The target is a PRD domain-containing protein from Sneathia, possibly a single domain of it: MEQLLERLEIMRNANILSQNNMEKVISMIHLLKNDYNIQMTEENSGILVTHVAMYLGRKDTSNVDSLDEDSLKEIRESKYYDLSENILEKIEKNILGNIKKNERNFILLHIINMLDIINK

The starting design is a 69-residue minibinder: MSEEEEEELEEELEEELEEIRREMLKALDKVEKAAAERGYDEEIVESTKDGIELDAREMAIQLFRRYRR

Folding the sequences together gives this model.
Amino acid sequence: MEQLLERLEIMRNANILSQNNMEKVISMIHLLKNDYNIQMTEENSGILVTHVAMYLGRKDTSNVDSLDEDSLKEIRESKYYDLSENILEKIEKNILGNIKKNERNFILLHIINMLDIINK
Amino acid sequence: MSEEEEEELEEELEEELEEIRREMLKALDKVEKAAAERGYDEEIVESTKDGIELDAREMAIQLFRRYRR
Repeated sequence: MEQLLERLEIMRNANILSQNNMEKVISMIHLLKNDYNIQMTEENSGILVTHVAMYLGRKDTSNVDSLDEDSLKEIRESKYYDLSENILEKIEKNILGNIKKNERNFILLHIINMLDIINK
Repeated sequence: MSEEEEEELEEELEEELEEIRREMLKALDKVEKAAAERGYDEEIVESTKDGIELDAREMAIQLFRRYRR
């Protein structure tokens, strides 16, 4: 937790993360703890947190294409697919709002990766 | 696809890749400057920069995928 918060402070003070978007990322961290008993850490979630923070700064772009078929297959075949989809739906509803389909799959893959790291 | 159409697509790809690279470098530079002004844990500073680089790499990979279609 503390190292993730330091990462967010670095990004905030570098002016690549707005205060409003930093609060959204912090809300996501609390949501995972409160609703799923998942403790996000620098080790399991540094990449996820950074991706979401960068996404929030560019969320109006249409540059991101769909994931390749191998990545889509990895998502569909993950034993964490159902849980990760549930988590992402909660994040969308309460924090991020509607996420474009291509970006949604990127975030989903990063959630799956976090869960893989936690449950090693 | 004609030779002219292929050449135009390559130019568009190069411009978009350069923009991704430029935005990544701006973010990295901003992190370096913020870290020089404050006493952050150096390990966290480096891992933050690694995350920014990975995000840019992911965007570039998807851009190449669009080009290969």

The site runs from the target's helical residues Glu6, Arg7, Ile10 and Asn13, past Ile47 and His51, to Phe106, His110 and a loop around Asp65. All structures and binding changes here are computed, and none has been confirmed by measurement. Each candidate carries replacements in the binder and is compared with the parent sequence, the best design so far.

Where does a candidate with A34R, Y40L and D55T stand against the parent sequence? Binder Ala34 touches target Ala14, binder Tyr40 meets target Glu6, Ile10 and Asn13, and binder Asp55 bonds to target His51 and Arg58. It is predicted to fall far behind. No reliable bound structure emerges, so contacts cannot show which replacement is responsible.

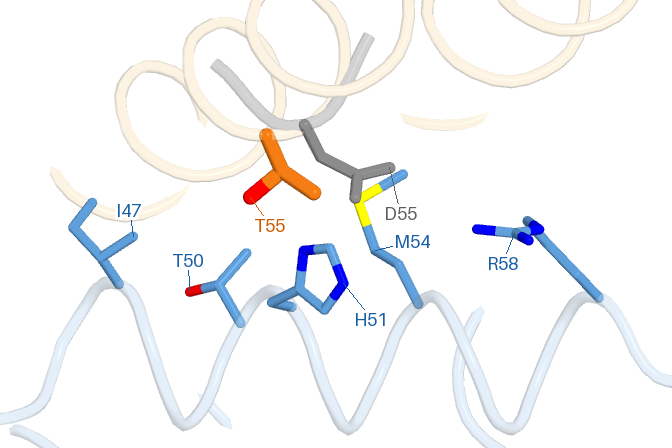
D55T near target His51, Met54 and Arg58, with the old side chain gray, the new one orange and target residues blue. Dashes in these pictures mark polar contacts in a single prediction; the text follows the consensus of the predictions, so the two can differ.

Do Y40F and L54A reduce affinity? Binder Tyr40 hydrogen-bonds to target Asn13, and binder Leu54 rests on target Ile47. No, predicted affinity stays about the same, and the parent sequence is kept. Ala54 loses its contact, while Phe40 lies against target Glu6, Glu9, Ile10 and Asn13. Binder Arg38 now bonds to that asparagine, perhaps making up for the missing hydroxyl.

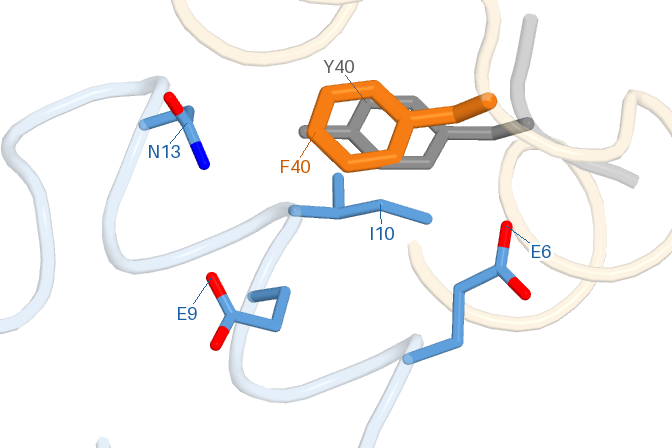
Y40F beside target Glu6, Glu9, Ile10 and Asn13.

Will I44L and E58Y let the binder engage more strongly? Binder Ile44 sits among target Gln3, Glu6, Arg7, Ile10 and Glu42, while binder Glu58 touches target Phe106 and bonds to His110. No, less strongly, by prediction. Leu44 loses target Gln3 and Arg7, suggesting a poorer fit, and Tyr58 keeps its neighbors without the hydrogen bond.

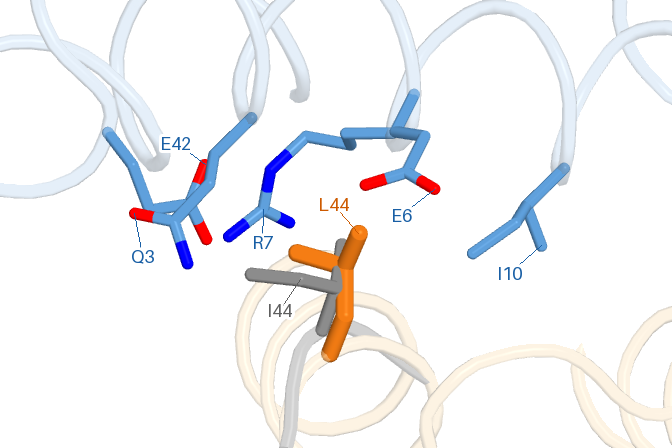
I44L among target Gln3, Glu6, Arg7, Ile10 and Glu42.

Do Y40F and R66L damage binding? Binder Tyr40 bonds to target Asn13, and binder Arg66 forms a salt bridge with target Asp65. They don't; predicted binding improves, and this becomes the parent sequence. Phe40 sits as in its earlier candidate, and Leu66 meets target Val64. A hydrophobic contact may be worth more here than an exposed salt bridge, though R66L is never tested alone.

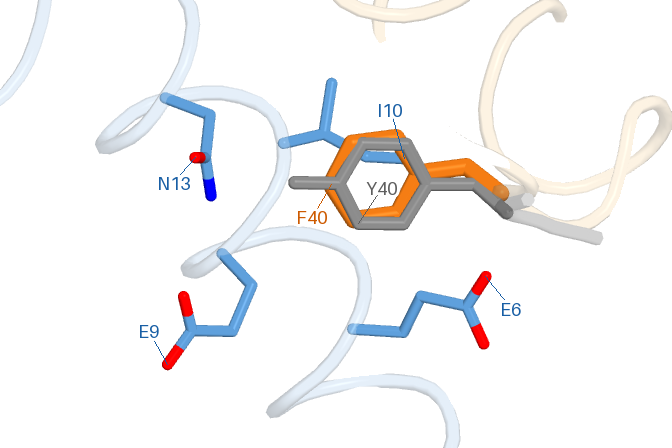
Y40F with target Glu6, Glu9, Ile10 and Asn13.

If built, would a candidate with F40V, I52Y and I61F beat the parent sequence? Binder Phe40 covers the target surface around Ile10, binder Ile52 grazes target Ile16, Thr50 and Met54, and binder Ile61 brushes target Phe106. Probably not; it is predicted to fall far short, with no dependable complex. Both candidates lacking a ring at binder position 40 behave this way, hinting that it matters, though each has other replacements.

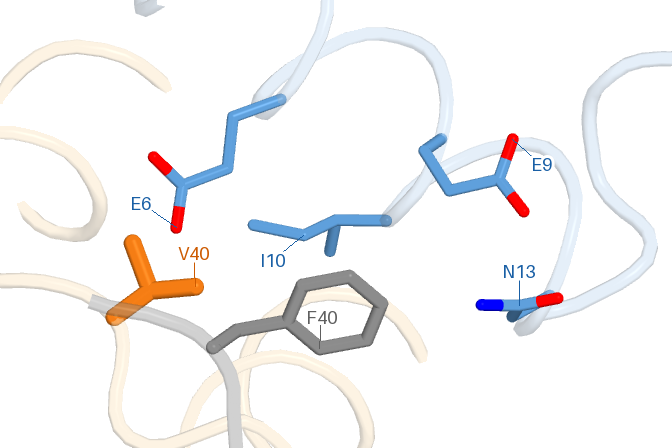
F40V near target Glu6, Glu9, Ile10 and Asn13.

Where do K30L, G51E and R65H leave the binder? Its Lys30 lies on target Ala14 and Ile16, its Gly51 hardly reaches target Thr50, and its Arg65 pairs with target Asp68. They leave it behind the parent sequence in predicted binding. Leu30 keeps the same neighbors and Glu51 reaches target Ile47 and Thr50, but His65 gives up the salt bridge, a plausible cost.

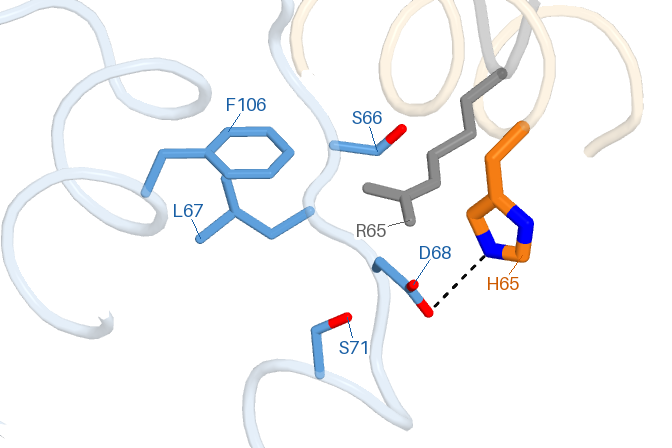
R65H near target Leu67, Asp68 and Ser71.

Do I44L, E58K and L66M reduce affinity? Binder Ile44 contacts target Gln3, Glu6, Arg7 and Ile10, binder Glu58 bonds to target His51 and His110, and binder Leu66 touches target Val64. Yes, predicted affinity drops sharply. Met66 spreads along target Asn63 to Asp65, but Leu44 loses target Arg7 and Ile10, and Lys58 bonds to neither histidine. Either loss could contribute.

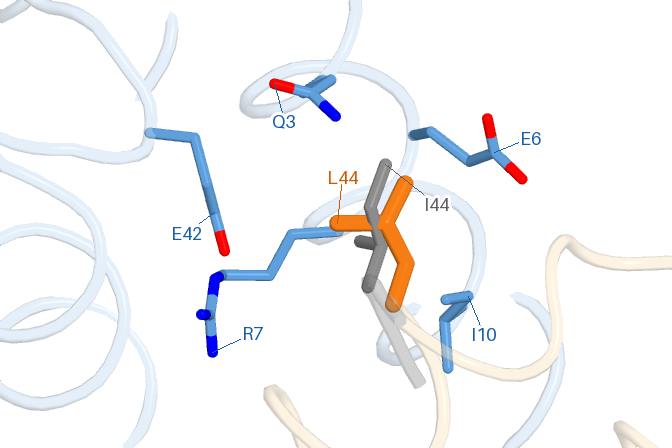
I44L beside target Gln3, Glu6, Arg7, Ile10 and Glu42.

Will I52M and E58K strengthen engagement? Binder Ile52 only skims target Ile16, Thr50 and Met54, and binder Glu58 bonds to the target's His51 and His110. No, the modelled engagement is far weaker. Met52 reaches target Met11 and Ile16, while Lys58 merely touches target His110. A positive charge may sit poorly beside the histidines, and methionine may be too long for its space.

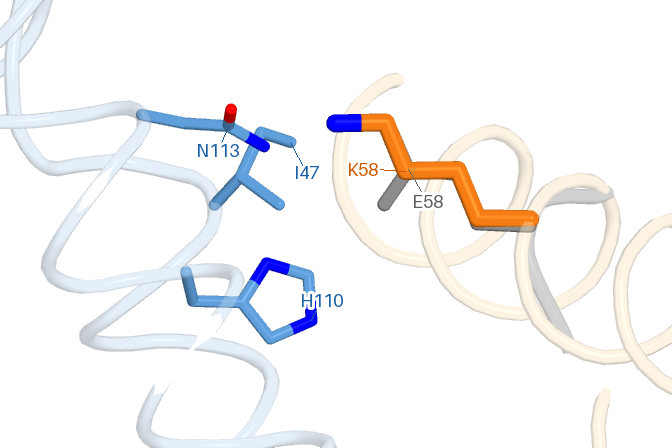
E58K near target Ile47, His110 and Asn113, with the old binder laid onto the new pose.

Do E16K, G51D and E58I damage binding? Binder Glu16 has no lasting target contact, binder Gly51 grazes target Thr50, and binder Glu58 bonds to target His51 and His110. They don't; predicted binding improves, and all are carried forward. Lys16 forms a salt bridge with target Asp65, and Asp51 forms one with target Arg7, which Glu51 did not. These pairings may explain the gain. Ile58 only brushes the target, so the glutamate's hydrogen bonds appear dispensable.

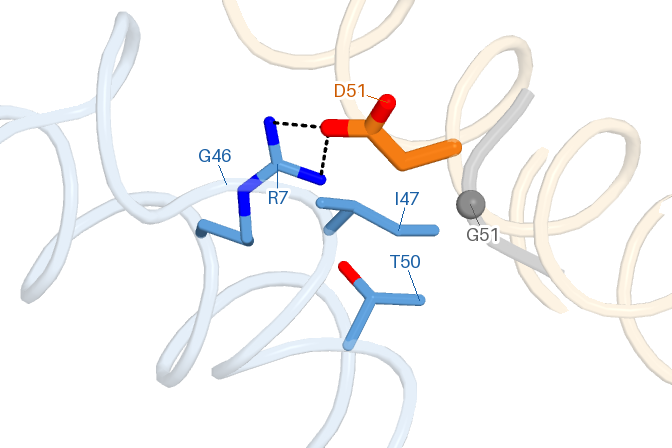
G51D beside target Arg7, Gly46, Ile47 and Thr50.

Would a candidate with D41N, I44V and I52F beat the parent sequence? Binder Asp41 makes a backbone hydrogen bond with target Glu6, binder Ile44 spans target Gln3 to Ile10 and Glu42, and binder Ile52 skims target Ile16 and Thr50. Probably not; it is expected to fall far short. Asn41 keeps the bond, Val44 loses target Glu42, and Phe52 presses against target Met11, Ile16, Thr50 and Met54. Neighboring contacts disappear, suggesting that the ring crowds the interface.

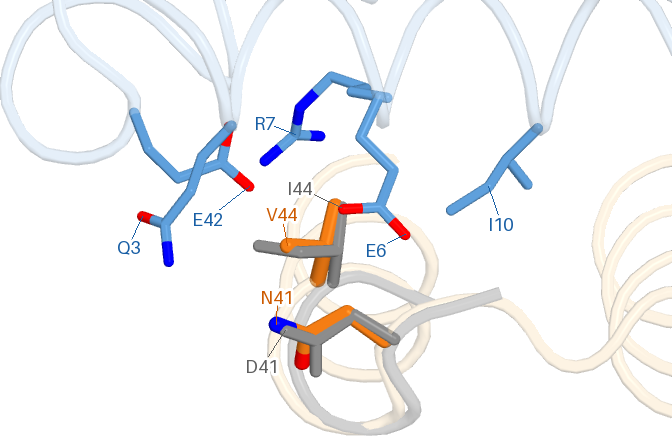
I44V and D41N near target Gln3, Glu6, Arg7, Ile10 and Glu42.

Where does a candidate with D55E, R65E and R69L stand? Binder Asp55 bonds to target His51, binder Arg65 touches target Asp68, and binder Arg69 has no stable partner. It is predicted to trail the parent sequence. Glu55 adds a bond to target His110 and Leu69 finds no partner, while Glu65 puts a negative charge beside target Asp68, where repulsion is likely.

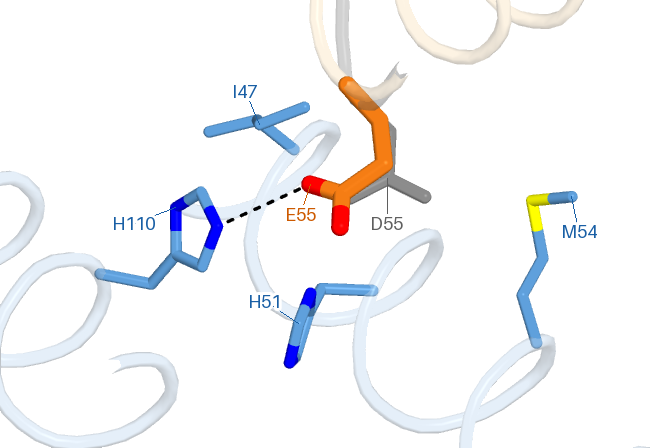
D55E near target Ile47, His51, Met54 and His110.

Do V31M, F40Y and T48Q reduce affinity? Binder Val31 and Phe40 both touch target Ile10, and binder Thr48 rests on target Arg7 and Met11. Yes, computed affinity falls steeply. Tyr40 bonds to target Asn13, Gln48 bonds to the backbone of target Arg7, and Met31 reaches target Ile16. Yet the binder's first helix loses contacts nearby, so the longer side chains at 31 and 48 may push it away.

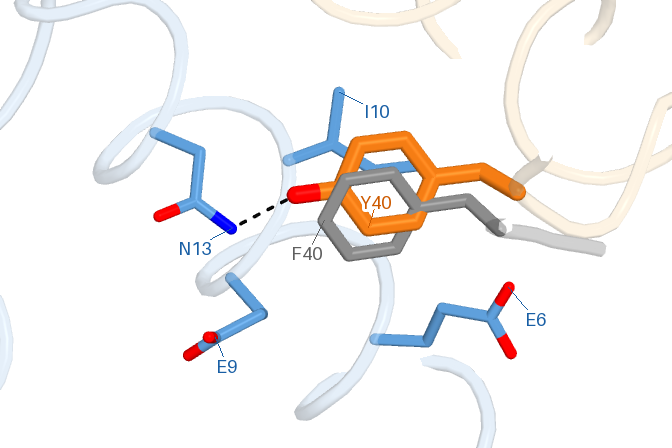
F40Y beside target Glu6, Glu9, Ile10 and Asn13.

Will T48I, I58K and Y67F let the binder engage more strongly? Binder Thr48 meets target Arg7 and Met11, binder Ile58 brushes target Ile47, Phe106 and His110, and binder Tyr67 grazes target Asp65. No, predicted engagement weakens. Ile48 adds target Ile10, Lys58 touches target Ile47, and Phe67 loses contact. Binder Lys16 also loses its salt bridge. Lysine at 58 is again a suspect, though it is never isolated.

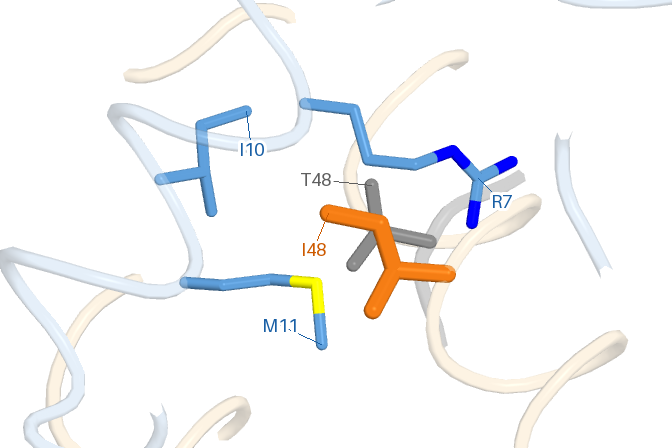
T48I beside target Arg7, Ile10 and Met11.

Do I44M, M59F and Q62H damage binding? Binder Ile44 lies between target Gln3, Glu6, Arg7, Ile10 and Glu42. Binder Met59 and Gln62 touch target Phe106, with the glutamine also meeting target Leu67 and Ser71. They don't; predicted binding improves, giving a new parent sequence. Met44 keeps its neighbors except Ile10. Phe59 reaches target His51, Arg58, Val64 and Phe106, and His62 adds target Leu109 while retaining the hydrogen bond to Ser71. The rings probably fill this largely hydrophobic patch better.

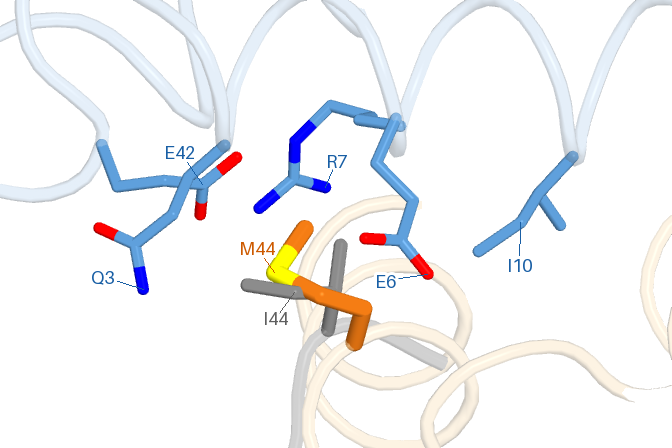
I44M among target Gln3, Glu6, Arg7, Ile10 and Glu42.

If built, would a candidate with S47R and D55V beat the parent sequence? Binder Ser47 hydrogen-bonds to target Arg7 and Glu42, and binder Asp55 to target His51. Probably not; the prediction puts it far short. Arg47 pairs with target Glu42 but brings its positive charge close to target Arg7. Val55 touches target Thr50, His51 and Met54 but cannot make the side-chain bond. Repulsion and lost hydrogen bonds likely outweigh the additions.

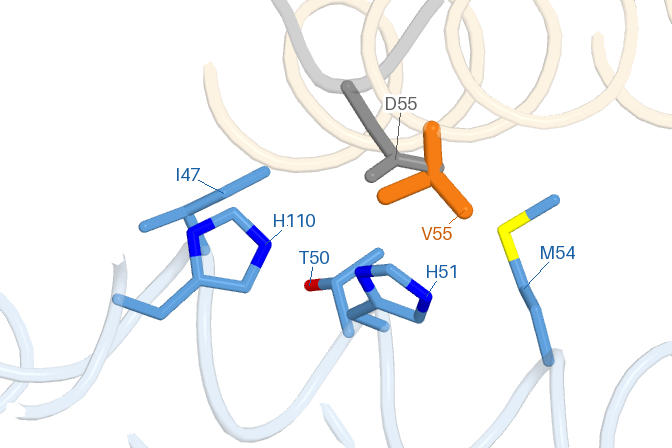
D55V near target Thr50, His51 and Met54.

Where do F40Y, L54A and R69Q leave the binder? Its Phe40 lies on target Glu9, Ile10 and Asn13, its Leu54 on target Ile47, and its Arg69 on target Glu69. Predicted binding is about level with the parent sequence, which is kept. Tyr40 takes over the bond to target Asn13 from binder Arg38, Ala54 hardly reaches target Ile47, and Gln69 bonds to the backbone of target Glu69. Either ring seems acceptable at 40.

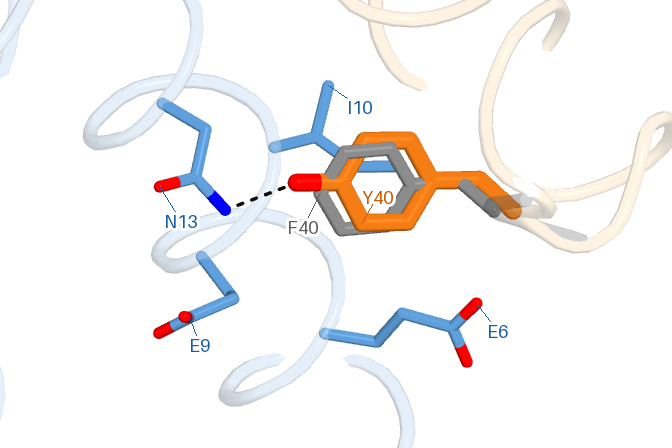
F40Y with target Glu6, Glu9, Ile10 and Asn13.

Do I58M, L63W and L66Y reduce affinity? Binder Ile58 touches target His110, binder Leu63 touches target Asp65, and binder Leu66 touches target Asp68. Yes, predicted affinity is much lower. Met58 keeps its contact, Trp63 shifts to target Val64, and Tyr66 only grazes target Ser66. Binder Lys16 loses target Asp65, perhaps because the bulky rings disturb the fit along this loop.

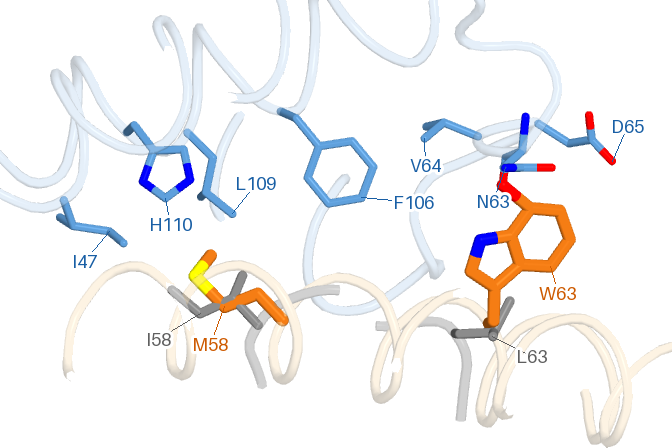
I58M and L63W near target Val64, Asp65, Phe106 and His110.

The best design overall carries E16K, Y40F, I44M, G51D, E58I, M59F, Q62H and R66L. It has a confidently modelled interface and is predicted to bind far better than the start: MSEEEEEELEEELEEKLEEIRREMLKALDKVEKAAAERGFDEEMVESTKDDIELDARIFAIHLFRLYRR

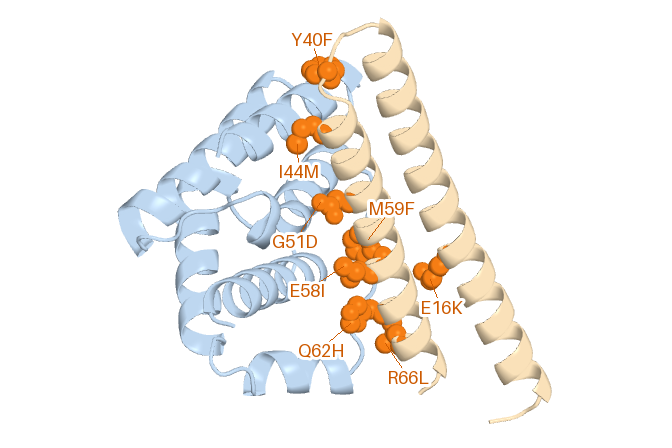
The final complex, with the target pale blue, the binder pale orange and side chains that differ from the start as orange spheres.

Because replacements come in groups, what this target wants is inferred from combinations. Near target Arg7 and Ile10, the predictions favor an aromatic ring at binder position 40, methionine or isoleucine at 44, small polar Ser47 and Thr48, and Asp51 to pair with the arginine. In the middle they favor binder Asp55 bonded to target His51, with isoleucine at 58. Around target Phe106 and the loop, they favor binder Phe59, His62 and Leu66, with Lys16 and Arg65 facing acidic target residues. Binder Leu54 appears less important.

The predictions discourage leucine or valine at binder positions 40 and 44, anything larger than isoleucine at 52, lysine at 58, and bulky rings at 63 and 66. They also discourage a positive charge at 47 or a negative one at 65, each of which would face a like charge on the target.